# Fitting a minibinder to a HigA antitoxin

The target is a HigA family addiction module antitoxin from Idiomarinaceae, and the sequence used here may be one domain of it.

Target sequence: MRLQMNRVPTHPGTVLLERILKPRQLSLQKAAVNLGVSAKHLSEITRAMKPVTPSMAYRIELATGFSAEMFLRMQIKHDLYQLRQQHFDDVTAIT

The binder is a helical minibinder of 85 residues.

Starting design: MTRLQRRIAAILLPASAEVLALVRNADPSITDAELDARFDKILDRFKAKIEKEGEEAGGTPEAQADVMKALGRLISVYYFAQLEQ

Computed backbone of the complex, before any changes:
Amino acid sequence: MRLQMNRVPTHPGTVLLERILKPRQLSLQKAAVNLGVSAKHLSEITRAMKPVTPSMAYRIELATGFSAEMFLRMQIKHDLYQLRQQHFDDVTAIT
Amino acid sequence: MTRLQRRIAAILLPASAEVLALVRNADPSITDAELDARFDKILDRFKAKIEKEGEEAGGTPEAQADVMKALGRLISVYYFAQLEQ
């Protein structure tokens, strides 16, 4: 039997920080101007404290060419992983 | 499509194939850090080619934007391939 290797899904804000901001030596302040958002909001995303929303994903695509769909799929995978770690007493199967 | 955009597309085709092969053939037991390191080697090689094309096209703001978007597309291939696993 082969066990599937499970890794913690990368938060899309980490990709924004590590693959866009750091390689370009862009400060959060300058990147926030390019994206049309507050530096505080952008900082929270890069620290995985806030989600990359569809609006933010599209802003990133317009500014950088990184796929908005990529960011949204990463966010979904991250969120579902976190939810699967929780217990829901109030849900029963539909039959 | 501009001449620069055509030359970049010709680089992105084999680059994307190498990235897809990396992700699809990787041993499931390797760490995320090791997979990233292998991807970085591919990225560095093709980034140099794409950036050279941008400089040969004049290094204008338009050329720099085309280069940035091409790198974004290539990095997106890496993450899309992982999402399909």

The site on the target combines an N-terminal loop around Arg7, a helical stretch bearing Val15 and Arg19, and a loop and helix running from Thr64 to Lys77. Every structure and binding effect described here is computed, and none is measured.

## Round 1: A63D

Problem: Binder Ala63, in helix 3, has no steady contact with the target. Is it correct to say that A63D is predicted to outperform the starting design?

Solution: Correct, and it becomes the best design so far. Asp63 makes no steady contact either, so the contacts leave the gain unexplained.

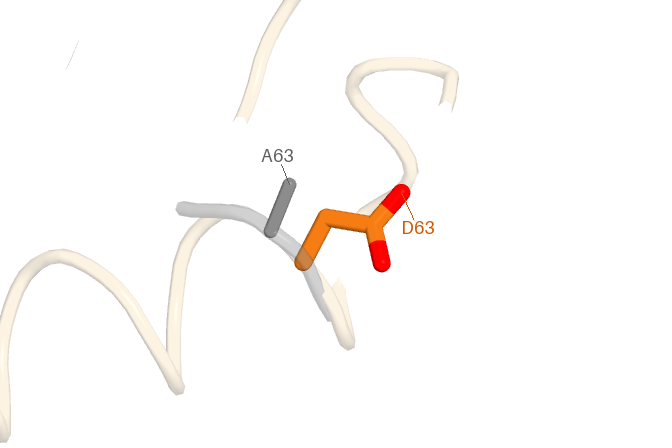
A63D, with no target residue near enough to draw; close-ups show the old side chain in gray, the new one in orange and target residues in blue. Dashes in these pictures mark polar contacts in a single prediction; a bond that most other predictions lack is treated as absent in the text.

## Round 2: D32N

Problem: Binder Asp32, in helix 2, rests against target Arg7 and forms a salt bridge with it. Does D32N lose or gain predicted affinity?

Solution: It gains a great deal and is carried forward. Asn32 still lies against Arg7 but trades the salt bridge for a hydrogen bond to the backbone of target Val8. The pose shifts: binder Leu35 and the Asp27 backbone engage Arg7, while binder Met68 and Lys69 lose contacts around target Arg24, Thr64 and Gly65. A small amide, which can both donate and accept hydrogen bonds, probably suits this loop better than a charge.

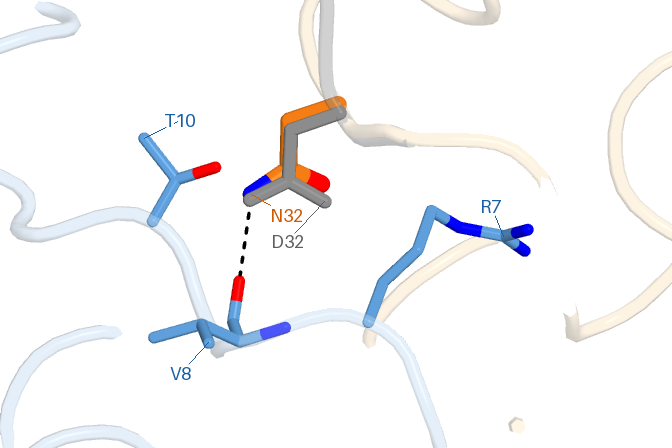
D32N beside target Arg7, Val8 and Thr10, with the old binder laid onto the new pose.

## Round 3: I30E

Problem: Binder Ile30, in a loop, hydrogen-bonds to target Arg7 through its backbone. Does I30E improve predicted binding?

Solution: No, it is roughly neutral, and Ile30 stays. Glu30 keeps the bond and adds no salt bridge. A backbone contact plausibly depends little on the side chain.

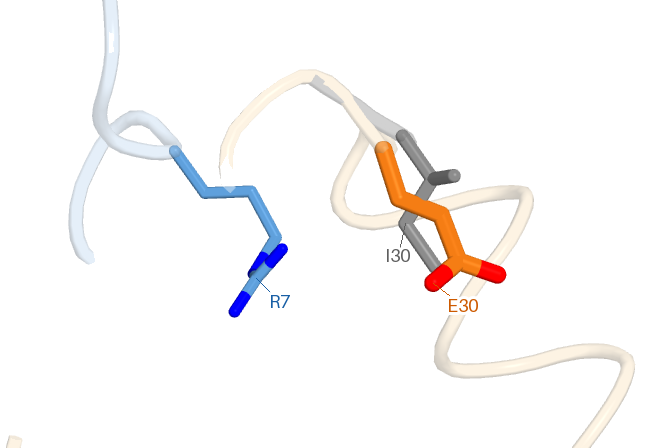
I30E beside target Arg7.

## Round 4: M68R

Problem: Binder Met68, in helix 3, only grazes target Arg24. Does M68R make the modelled binder stickier?

Solution: No, it is about equally sticky, so Met68 remains. Arg68 finds no steady partner, suggesting that this edge contributes little.

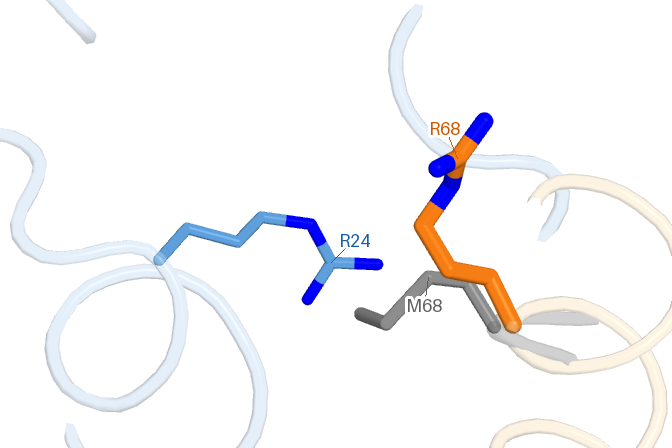
M68R near target Arg24.

## Round 5: G72A+I75V

Problem: In binder helix 3, Gly72 brushes target Phe66, and Ile75 sits against Arg19 and Phe66. Is G72A+I75V expected to outperform the best design so far?

Solution: No, predicted performance is on par, and neither substitution is kept. Ala72 settles against Phe66, and Val75 retains both partners. One side chain gains a carbon while the other loses one, so their effects may cancel or both be small.

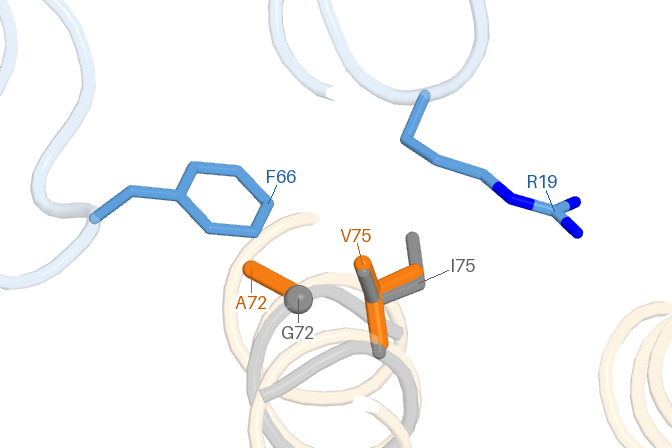
G72A+I75V with target Arg19 and Phe66.

## Round 6: T31I+Y78W

Problem: Binder Thr31, in a loop, lightly touches target Arg7, and Tyr78, in helix 3, skims Arg19. Does T31I+Y78W lose or gain predicted affinity?

Solution: It loses a great deal and is dropped. Ile31 has no steady contact, and the larger Trp78 still only skims Arg19. The pose shifts, binder Asp27 and Leu35 release Arg7, and Asn32 bonds to Arg7 instead of the Val8 backbone. Threonines often cap the start of a helix, so losing Thr31 might unsettle helix 2, though either substitution could be responsible.

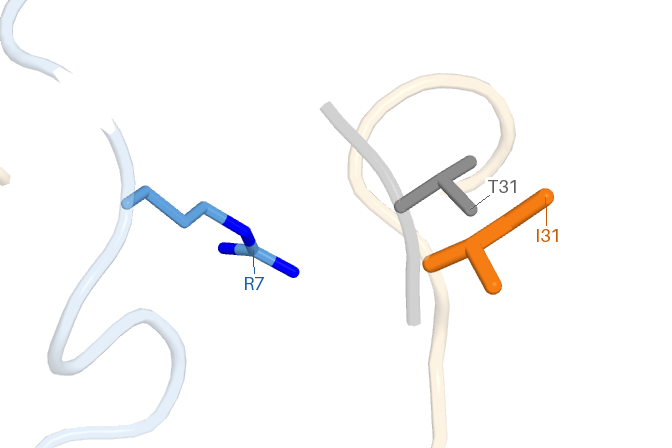
T31I near target Arg7, with the old binder laid onto the new pose.

## Round 7: L83M

Problem: Binder Leu83, late in helix 3, nestles against target Arg73, Met74 and Lys77. Does L83M improve predicted binding?

Solution: No, it makes predicted binding far worse, and Leu83 stays. Met83 keeps all these partners and its backbone bonds to Lys77, while binder Gln82 loses its own backbone bond there. Binder Phe80 also trades target Ser67 for Arg73. These exchanges hardly explain so large a drop, but branched leucine may fit more firmly than flexible methionine.

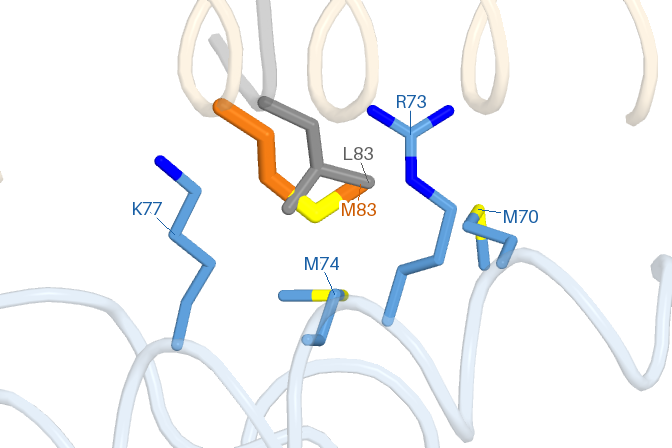
L83M among target Met70, Arg73, Met74 and Lys77.

## Round 8: L35I+L43E

Problem: In binder helix 2, Leu35 leans on target Arg7, and Leu43 just reaches Arg19. Is L35I+L43E predicted to make the binder stickier?

Solution: No, the modelled binder is much less sticky, and the pair is discarded. Glu43 forms a salt bridge with Arg19, but Ile35 has no steady contact. The pose shifts, and binder Asp27, Ile30 and Asn32 also lose contacts with Arg7. That loss seems to outweigh the salt bridge and new contacts with target Arg2 and Leu62, although neither substitution is tested alone.

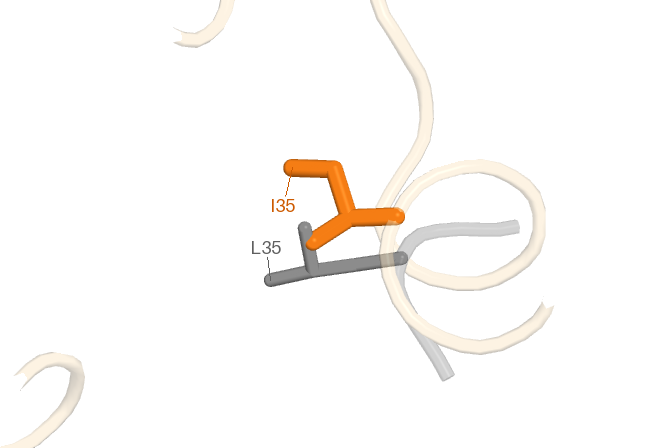
L35I, with the old binder laid onto the new pose and no target residue near enough to draw.

## Round 9: N32H

Problem: Binder Asn32 lies against target Arg7 and bonds to the Val8 backbone. Is it correct that N32H outperforms the best design so far in predicted binding?

Solution: Incorrect; it underperforms, and Asn32 is retained. His32 makes the same contacts, so they do not account for the decline. Its bulkier ring may fit the loop less comfortably than an amide.

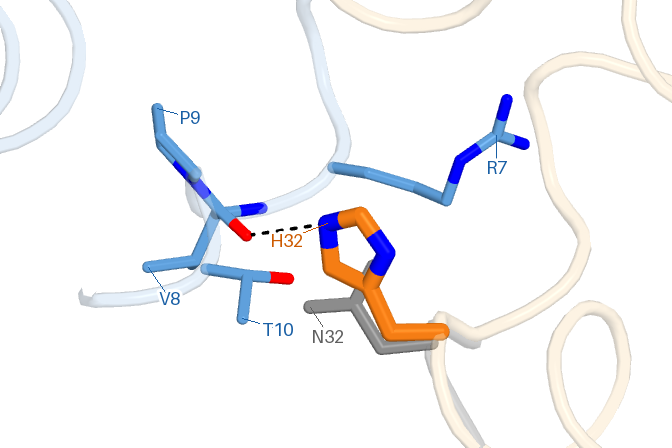
N32H beside target Arg7, Val8, Pro9 and Thr10.

## Round 10: L43F

Problem: Binder Leu43, in helix 2, sits at the fringe of target Arg19. Does L43F lose or gain predicted affinity?

Solution: It does neither, and Leu43 stays. Phe43 has no steady target contact, so the extra hydrophobic bulk apparently goes unused at the interface.

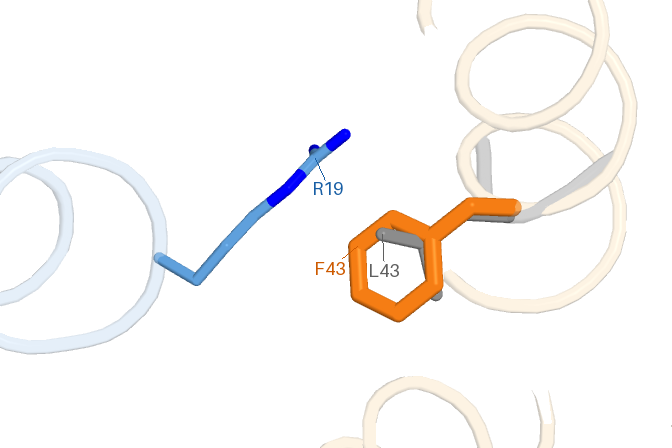
L43F near target Arg19.

## Round 11: F39Y+Y79F

Problem: Binder Phe39, in helix 2, presses against target Arg19. Tyr79, in helix 3, hydrogen-bonds to that arginine and lies against it, Val15, Met70 and Met74. Does F39Y+Y79F improve predicted binding?

Solution: No, the prediction is far worse, and both original residues stay. Tyr39 only grazes Arg19, while Phe79 leaves Arg19 and Met70 and touches Val15, Phe66 and Met74. The pose shifts, breaking the bonds from binder Asp27 to Arg7 and Asn32 to Val8. Removing one hydroxyl and adding another probably loosens the hold on Arg19, but their shares cannot be separated.

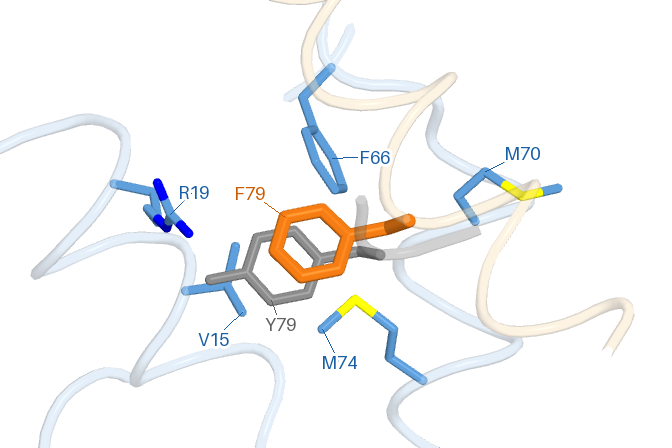
Y79F among target Val15, Arg19, Phe66, Met70 and Met74.

## Round 12: D36E+D40F

Problem: Binder Asp36 and Asp40, a turn apart in helix 2, both form salt bridges with target Arg19. Does D36E+D40F make the modelled binder stickier?

Solution: No, it is far less sticky and is set aside. Glu36 keeps its salt bridge, whereas Phe40 can only rest against Arg19. Binder Phe39 loses contact with that arginine, and Tyr79 loses its hydrogen bond to it. The larger side chains, together with the missing charge, likely disturb this whole cluster.

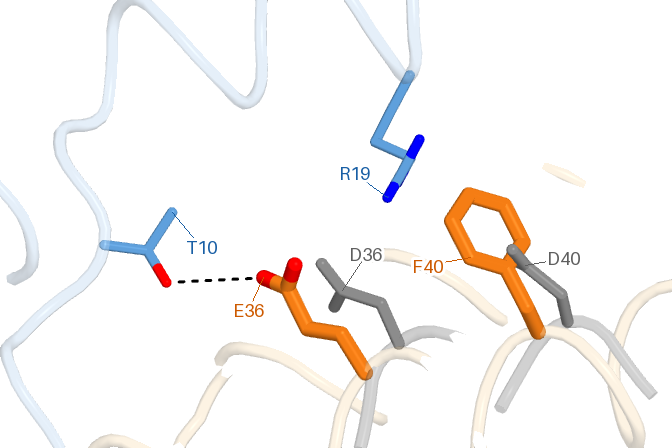
D36E+D40F with target Thr10 and Arg19.

## Round 13: F80K

Problem: Binder Phe80, in helix 3, lies over target Ser67 and Met70. Is F80K expected to outperform the best design so far?

Solution: No, predicted performance is on par, and it is not adopted. Lys80 touches Met70 but not Ser67, and binder Tyr79 slips off Met70. The aromatic ring seems dispensable, perhaps because lysine's carbon chain offers enough contact.

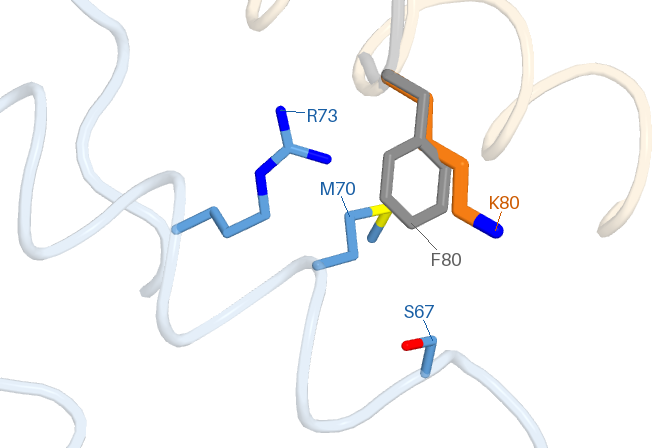
F80K near target Ser67, Met70 and Arg73.

## Round 14: G72T+F80E

Problem: In helix 3, binder Gly72 brushes target Phe66, and Phe80 meets Ser67 and Met70. Does G72T+F80E lose or gain predicted affinity?

Solution: It gains, and both substitutions are carried forward. Thr72 fits against Phe66, and Glu80 keeps only the Met70 contact, which Tyr79 again loses. Threonine may fill a gap, and glutamate may suit the positive charge near target Arg73, though no salt bridge forms. Ala72 and Lys80 make similar contacts in variants that show no gain, so the credit remains uncertain.

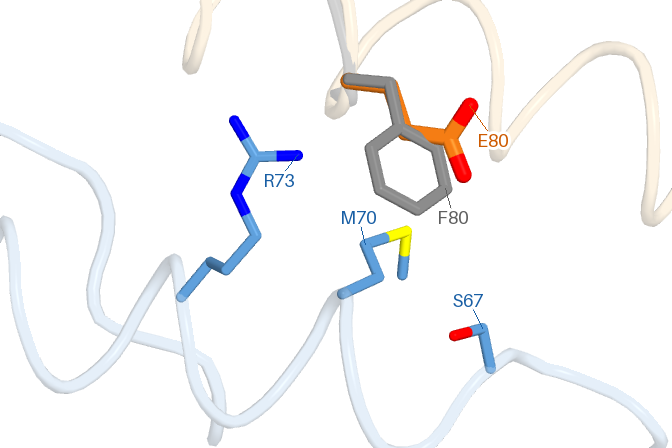
F80E near target Ser67, Met70 and Arg73.

## Round 15: E84D

Problem: Binder Glu84, at the end of helix 3, forms a salt bridge with target Arg73. Does E84D improve predicted binding?

Solution: No, it is roughly neutral, and Glu84 stays. Asp84 preserves the bridge, suggesting that either acid is long enough.

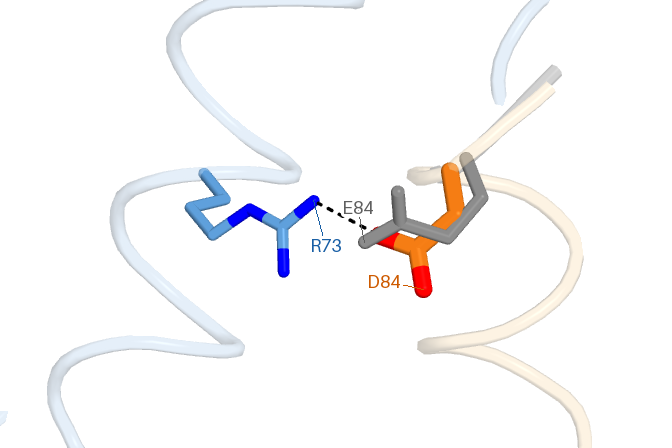
E84D beside target Arg73.

## Round 16: L35M+S76N

Problem: Binder Leu35, in helix 2, supports target Arg7, while Ser76, in helix 3, lightly touches Phe66 and Met70. Is L35M+S76N predicted to make the binder stickier?

Solution: No, the modelled binder is much less sticky, and neither substitution is kept. Asn76 and Tyr79 settle against Met70, and Asn32 gains a bond to Arg7. However, Met35 only grazes Arg7, and the Asp27 backbone bond to it disappears. As in round 8, a disturbed hold on Arg7 is a plausible cause, but crowding by Asn76 cannot be excluded.

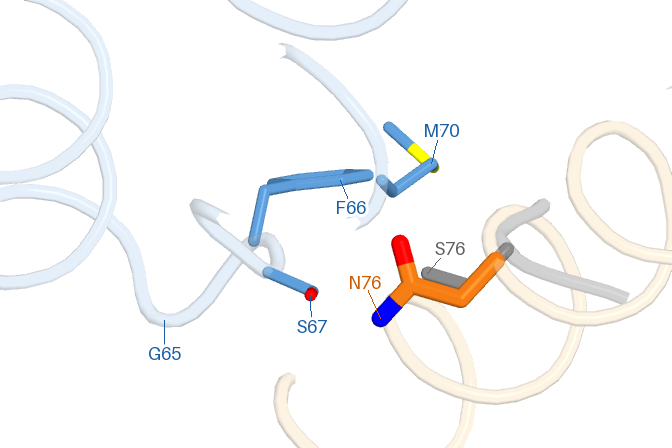
S76N near target Gly65, Phe66, Ser67 and Met70.

## The resulting design

The best design overall comes from round 14 and carries D32N+A63D+G72T+F80E. It is predicted to bind far better than the starting design, with a confidently modelled interface.

Final sequence: MTRLQRRIAAILLPASAEVLALVRNADPSITNAELDARFDKILDRFKAKIEKEGEEAGGTPEDQADVMKALTRLISVYYEAQLEQ

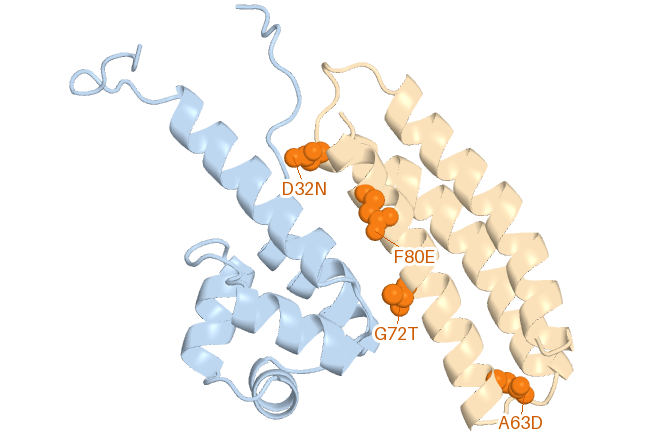
The final complex, with the target in pale blue, the binder in pale orange and side chains that differ from the start as orange spheres.

## What this target wants

At the target's N-terminal loop, the predictions favor a small neutral amide at binder position 32, bonded to the Val8 backbone, over aspartate or histidine. Binder Leu35 and the Asp27 backbone help hold Arg7, and several of the largest predicted losses coincide with losing these contacts.

Around target Arg19, they favor keeping the binder's short acids, Asp36 and Asp40, together with Phe39, Ile75 and the hydrogen-bonding Tyr79, although the evidence comes from paired substitutions.

Along the rest of helix 3, they favor Leu83 against target Arg73, Met74 and Lys77, either acid at position 84, and the combination of Thr72 against Phe66 with Glu80 against Met70. Asp63 helps without an evident contact, while positions 30, 43 and 68 tolerate the single substitutions tried.

The predictions argue against methionine at position 83, against disturbing the residues around either Arg7 or Arg19, and against adding a contact at the expense of an established network.